# Nanobody replacements against a DUF4326 protein

Our target is a DUF4326 domain-containing protein from Pedobacter sp. BS3.

Target sequence: MLPAAIPVRVQRKRVKGWKIPENTVYVGRGSRWGNPFRVIQYSDKKWAIKTDGSDKCSEILTKHCHAVYDTKQEAVIDAIKCYGFWLLPYSHKEGSMMDFYQSMVVMDDALLSLKGKHLACWCGLDEQCHADLLLKLVNG

Starting nanobody, numbered sequentially along the chain: DVQLQASGGGSVQAGGSLRLSCVASQNISSFSYIGWYRQVPGSQRERVALILVDLIYYAGSVEGRFTISRDNAKNSIYLQMNNLKPEDSAVYYCRALKDSTYWGQGTQVTVSS

Modelled complex:
């Protein structure tokens, strides 16, 4: 009996002819799974987390992250934590006809669609990435 | 198939405490996310507390008063609710993600002035 393949991260590469492998989902910038909490270098030895300025991202950033970080690694760790809190439905949209119940079911279905699949992003395989959180979340 | 049974609700005076329990029919050690939600009649459900892998999140309105926890040996998920307020009155539901989405049936919490 053959063992099931273990889902892993895949690094998307900028080479002509590179194609996403079979059983792989792109989860980086531009996809619905992209991390809106971006680490930037604030000054020579300080890092910060930049967002899209939405109320949801701003609330999470203020509550769970620092204004400035002394290392890139600390900023990346907290950006991934903030991503985890961002990922699930926070509240219903103003004026939406879809109730909160239906939006949670849609999100759970989307997460489960990643189960058993490799996850691709631009991050190097030696870097911490929100894709690591997604892998653990859906594959256990 | 997983079933979640919620309990521990009841009536309490403001300032009181309650502990909600959610017992799973299967081993919960493999659950990826576990949460408590609440719903007031006429409103949509709102997220109260969440364990996402190893991260814990609380709604701002309950932070410092509520504590989510799990006991894998007892296949149980808990919500300890302290310093209860009338606005905490709601039906409380546990939710878990594993191979599918699972909801508990809910347990009523009523906080009187």
């Amino acid at each position: 009996m053959l063992p099931a393949a273990i889902p892993v991260r895949v690094q998307r590469k900028r080479v002509k002819g590179w194609k996403i492998p079979e059983n792989t989902v792109y989860v980086g910038r531009g996809s619905r799974w992209g991390n809106p909490f971006r680490v930037i270098q604030y000054s020579d030895k300080k890092w910060a987390i930049k967002t899209d300025g939405s109320d949801k991202c701003s609330e999470i950033l203020t509550k769970h992250c620092h204004a400035v970080y002394d290392t890139k690694q600390e900023a990346v760790i907290d950006a991934i934590k903030c991503y985890g809190f961002w990922l699930l439905p926070y509240s219903h949209k103003e004026g939406s006809m879809m109730d909160f119940y239906q939006s949670m079911v849609v999100m759970d279905d989307a997460l489960l669609s990643l189960k058993g699949k490799h996850l691709a992003c631009w991050c190097g395989l030696d870097e911490q990435c929100h894709a690591d959180l997604l892998l653990k979340l859906v594959n256990g | 198939d997983v079933q979640l049974q919620a309990s521990g609700g009841g009536s309490v005076q403001a300032g009181g405490s309650l502990r909600l329990s959610c017992v799973a029919s299967q081993n919960i050690s493999s659950f990826s996310y576990i949460g408590w939600y609440r719903q007031v009649p006429g409103s949509q459900r709102e997220r109260v507390a969440l364990i996402l892998v190893d991260l814990i999140y609380y709604a701002g309105s309950v932070e410092g008063r509520f504590t989510i926890s799990r006991d894998n040996a007892k296949n149980s998920i808990y919500l300890q609710m302290n310093n209860l307020k009338p606005e905490d009155s709601a039906v409380y539901y546990c939710r878990a993600l594993k191979d599918s989405t699972y909801w508990g049936q809910g347990t009523q919490v009523t906080v009187s002035s």

Every structure and change in binding here comes from a prediction model, and nothing has been measured at the bench.

## Y33V and L52A

We begin by shrinking two binder residues. Y33, in CDR1, rests on the target's L88 and L137, and L52, in CDR2, on its G84 and L137.

Computed binding goes down. V33 only grazes those leucines, while A52 settles on L88 instead of its old partners. The shorter side chains probably underfill this hydrophobic patch. The starting design remains the incumbent, our best so far.

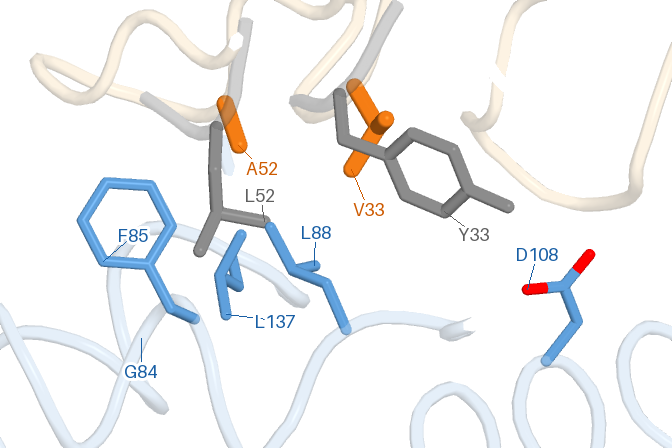
L52A and Y33V near the target's G84, L88 and L137, with old side chains gray, new ones orange and target residues blue. Dashes in these pictures mark polar contacts in a single prediction; a bond that most other predictions lack is treated as absent in the text.

## Y33K and L52V

Take the same pair, both touching the target's L137, and try lysine and valine.

Predicted affinity falls sharply. The model cannot place this variant with confidence, so we have no contacts to read. A charge beside leucines could be costly, as could the shorter reach of valine.

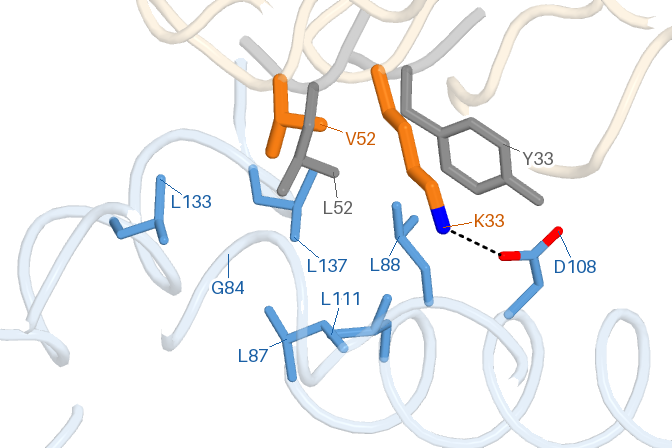
Y33K and L52V with the target's G84, L88, D108 and L137.

## S32I and L55F

Next come larger hydrophobic side chains at S32 in CDR1, which touches the target's L137, and L55 in CDR2, which lies against its K81.

The pair is predicted to be deleterious. Yet I32 adds the target's V138, F55 adds its L133, and the binder's D54 gains a salt bridge to target K136. These contacts don't explain the loss.

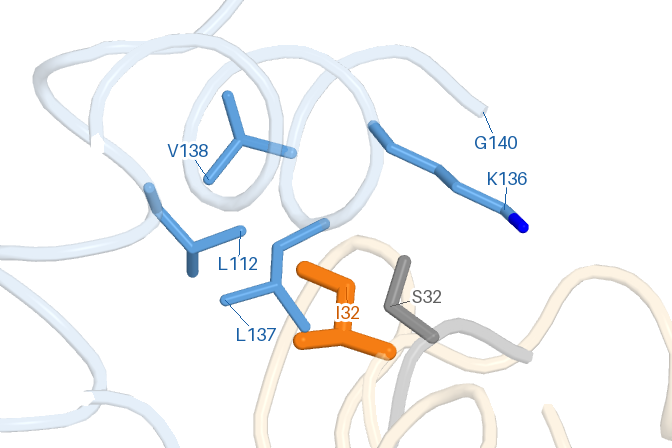
S32I beside the target's K136, L137 and V138.

## Y58E and R95L

The binder's Y58, in CDR2, hydrogen-bonds through its backbone to the target's K63. R95, in CDR3, leans on target M104 and forms a salt bridge with D108.

This variant is less likely to bind, by the model, and its placement is uncertain. Leucine cannot pair with D108, a plausible cost, though the new glutamate may also matter.

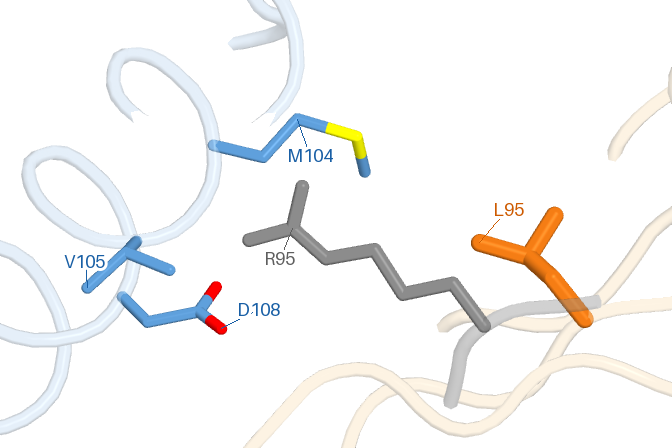
R95L with the target's M104, V105 and D108.

## S32Y and T101S

Now S32, against the target's L137, becomes tyrosine, and CDR3's T101, hydrogen-bonded to target D108, becomes serine.

Computed binding goes down steeply, and no reliable pose emerges. Serine keeps a hydroxyl, so we might suspect crowding by the tyrosine, but we cannot separate the two.

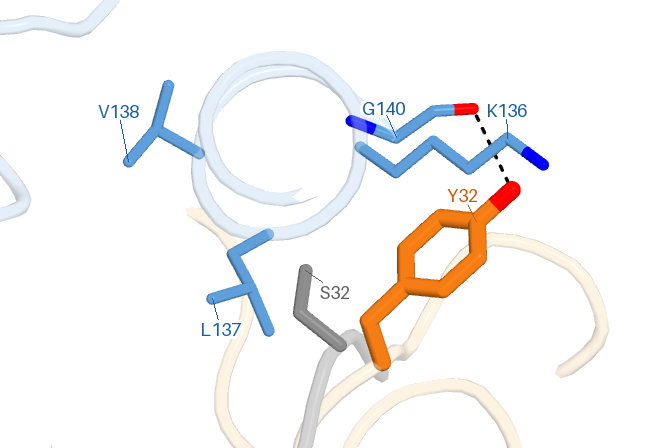
S32Y near the target's K136, L137 and V138.

## L52M and D99N

L52 sits on the target's G84 and L137, while D99, in CDR3, just brushes its L112. We make them methionine and asparagine.

Predicted affinity rises, giving us a new incumbent. M52 keeps both partners and adds target L88, and the binder's Y33 now lies against target D108. N99 stays peripheral. Flexible methionine may fill the patch better, although removing a negative charge could also help.

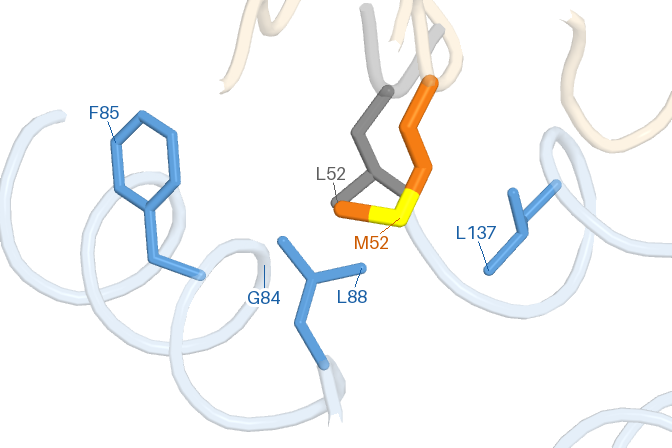
L52M among the target's G84, F85, L88 and L137.

## R95S and L97Q

Both replacements are in CDR3. R95 holds the target's M104 and D108, and L97 covers its D108, L111 and L112.

By the model, the variant is less likely to bind. The pose shifts: S95 finds no stable partner, Q97 skims the target's V105, V106 and M107, and binder Y33 loses its hydrogen bond to D108. Giving up a salt bridge and a hydrophobic contact together probably unseats the loop.

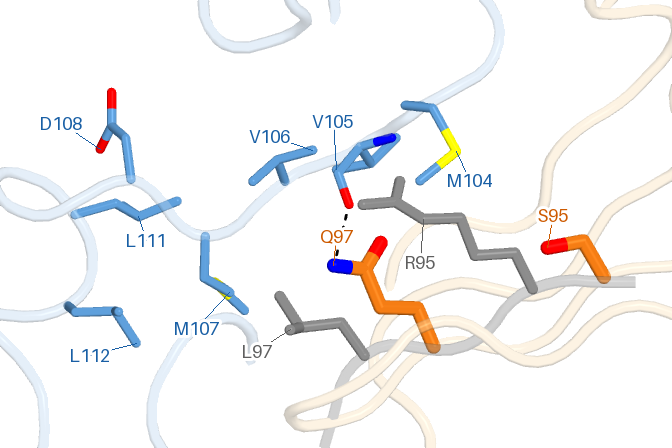
L97Q and R95S along the target's M104, D108, L111 and L112.

## S32A and D54P

In the incumbent, S32 touches the target's L137 and hydrogen-bonds to its backbone. D54, in CDR2, forms a salt bridge with target K136.

Computed binding goes down. A32 still touches L137 without the hydrogen bond, and P54 barely reaches target L133. The neighboring binder residue V53 loses its hold on L133, K136 and L137, suggesting that proline reshapes the loop as well as removing the charge.

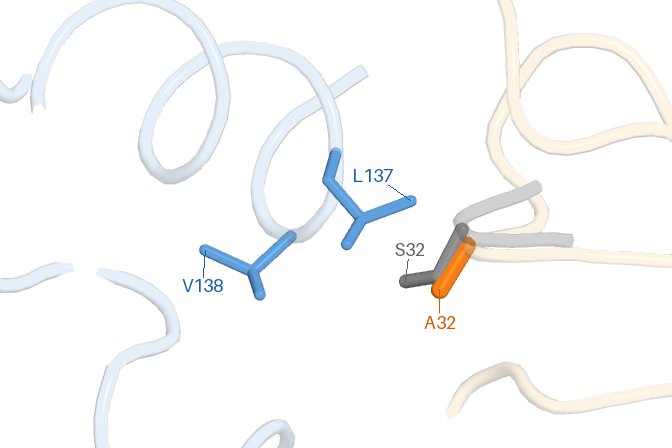
S32A next to the target's L137 and V138.

## S32A and R95D

We again remove S32's hydroxyl, which bonds to the target's L137 backbone, and reverse the charge of R95, the partner of target D108.

The combination is predicted to be strongly deleterious, with no trustworthy pose. An aspartate facing D108 would be expected to repel it, though the alanine may share the blame.

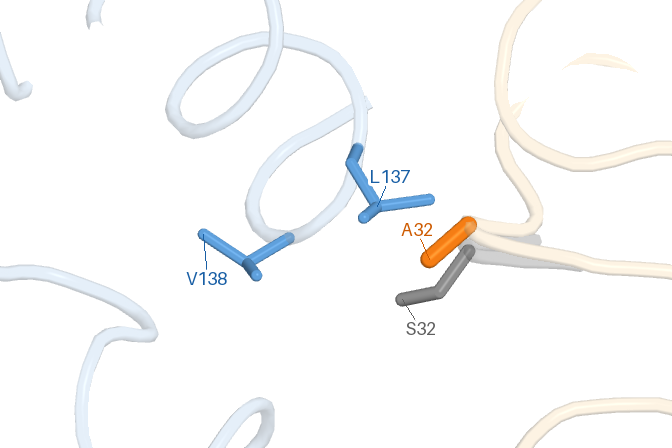
S32A near the target's L137 and V138, with the variant superimposed on the earlier design's pose.

## S32I and K98Y

Here S32, still bonded to the target's L137, becomes isoleucine. K98, in CDR3 at the fringe of target L112 and K115, becomes tyrosine.

Computed binding goes up, and this variant becomes the incumbent. I32 spans the target's L137 and V138, while Y98 remains marginal. Added hydrophobic contact may help, as may removing a positive charge near K115. Remember that S32I also appeared in a losing variant, so we cannot credit it alone.

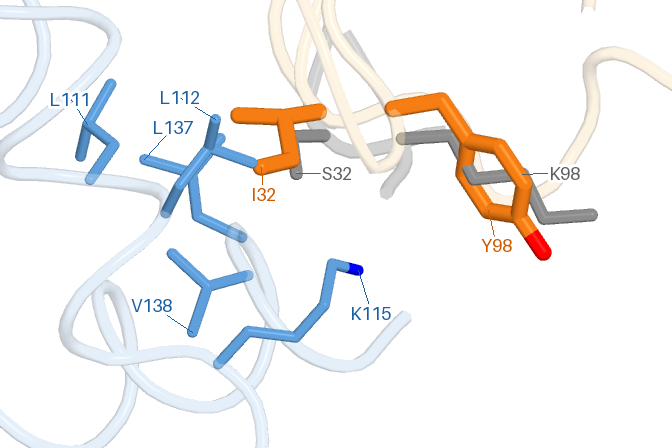
S32I and K98Y with the target's L112, K115, L137 and V138.

## R95K and S100G

R95, on the target's M104 and D108, now becomes lysine. S100, a CDR3 residue that scarcely meets target L112, becomes glycine.

The variant is more likely to bind, by the model, and we carry both replacements forward. K95 preserves the packing and the salt bridge, and G100 stays at the edge. Binder L55 regains target K81, while binder T101 loses its hydrogen bond to D108. The contacts offer no clear reason for the gain.

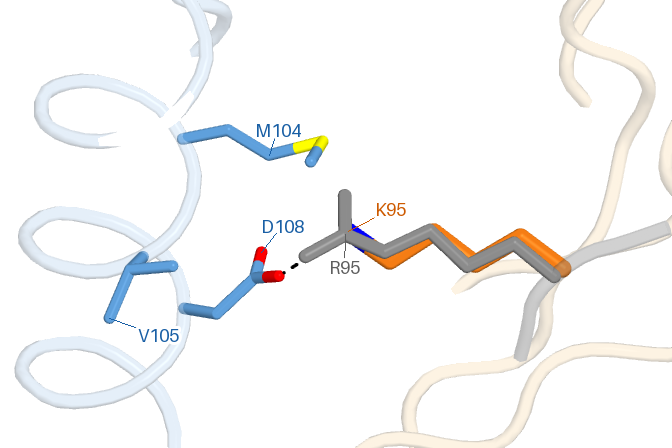
R95K facing the target's M104, V105 and D108.

## Y33F and Y57L

Consider two binder tyrosines. Y33 lies against the target's D108 and hydrogen-bonds to it, and Y57, in CDR2, rests on target L88.

Predicted affinity falls a long way. F33 only skims the target's L88, D108 and L111, and binder K95 slips off target M104. L57 does touch the target's F85 and L88. The missing hydroxyl at 33 is a likely cost, but losing the ring at 57 may count too.

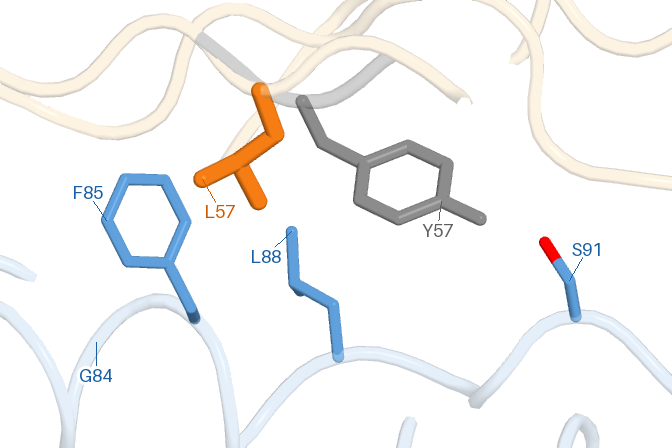
Y57L beside the target's F85, L88 and S91.

## Y57F

This time we change only Y57, on the target's L88, keeping the ring and dropping the hydroxyl.

The replacement is predicted to be beneficial, and it joins the incumbent. F57 contacts the target's F85 as well as L88, and binder M52 picks up target L87. Here we can credit one replacement: a purely nonpolar ring seems to suit this hydrophobic surface better.

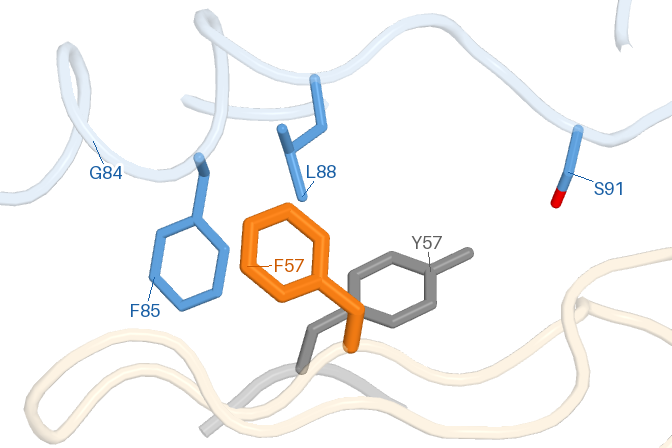
Y57F with the target's G84, F85 and L88.

## I32N and G100S

I32, across the target's L137 and V138, becomes asparagine, and G100, barely touching its L112, returns to serine.

The pair is predicted to be neutral, so the incumbent stays. N32 touches the target's K136 and L137 and hydrogen-bonds to the K136 backbone. S100 remains peripheral, and binder Y33 trades target D108 for L137. The gains and losses may simply cancel.

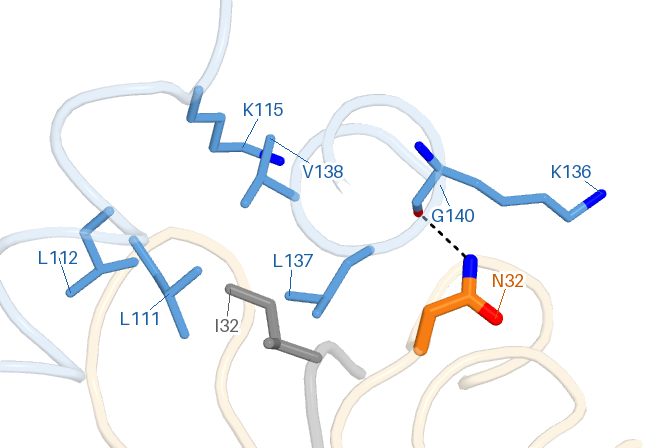
I32N near the target's K136, L137 and V138.

## L55I and Y98E

The binder's L55 now lies on the target's G84 and F85, and Y98 lightly touches its L112 and K115. We try isoleucine and glutamate.

Computed binding goes down. I55 keeps the same partners, and E98 makes a backbone hydrogen bond to target K115, but no salt bridge. Nothing in these contacts accounts for the drop.

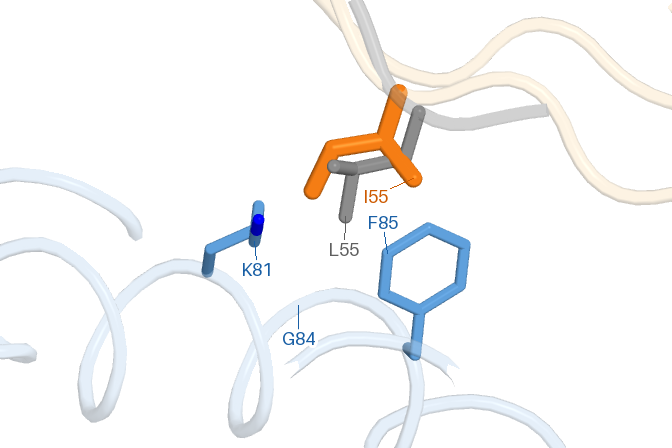
L55I against the target's K81, G84 and F85.

## L55T

We replace just L55, which covers the target's G84 and F85, with threonine.

Predicted affinity falls. T55 keeps F85 but loses G84. A glycine leaves room on a helix surface, and the shorter, more polar threonine probably fills it less well.

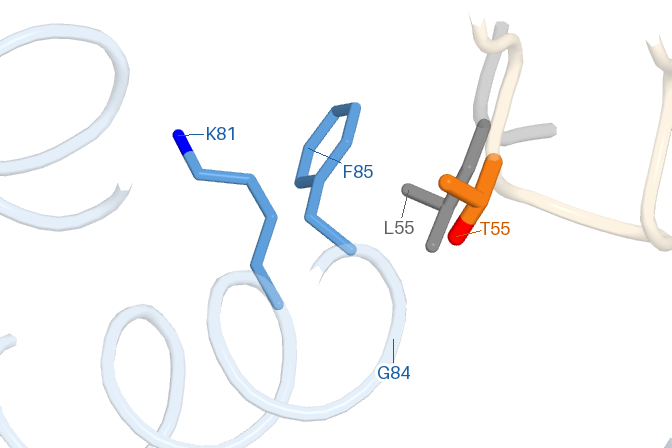
L55T with the target's K81, G84 and F85.

## What this target wants

Our best design carries S32I, L52M, Y57F, R95K, K98Y, D99N and S100G. Its interface is modelled with confidence, and its predicted affinity is far above that of the start.

Final sequence: DVQLQASGGGSVQAGGSLRLSCVASQNISSFIYIGWYRQVPGSQRERVALIMVDLIFYAGSVEGRFTISRDNAKNSIYLQMNNLKPEDSAVYYCKALYNGTYWGQGTQVTVSS

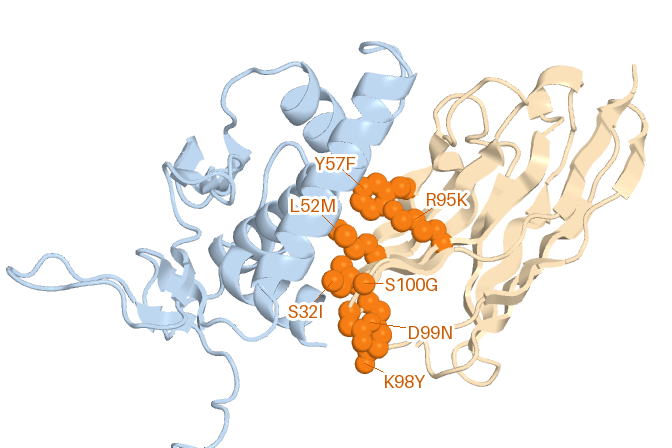
The whole final complex, with the target pale blue, the binder pale orange and side chains that differ from the start as orange spheres.

The predictions favor hydrophobic cover for the target's G84, F85, L87, L88 and L137. CDR2 supplies it through L50, M52, V53, L55 and F57, with single replacements supporting leucine over threonine at 55 and phenylalanine over tyrosine at 57. Binder position 32 accommodates isoleucine or asparagine beside target L137.

They also favor polar partners for the target's D108: a tyrosine hydroxyl at binder position 33 and a positive charge at 95, with L97 alongside on target L111 and L112. In the framework, Y37 and W103 cover target M104, R47 bonds to the backbone of target P89, and E63 pairs with target K63. Binder positions 98 to 100 make little direct contact.

The predictions argue against shortening binder residues 52 and 55, putting proline at 54, replacing Y33, and removing or reversing the charge at 95. Most of these cautions come from paired replacements, so the blame for each remains an inference.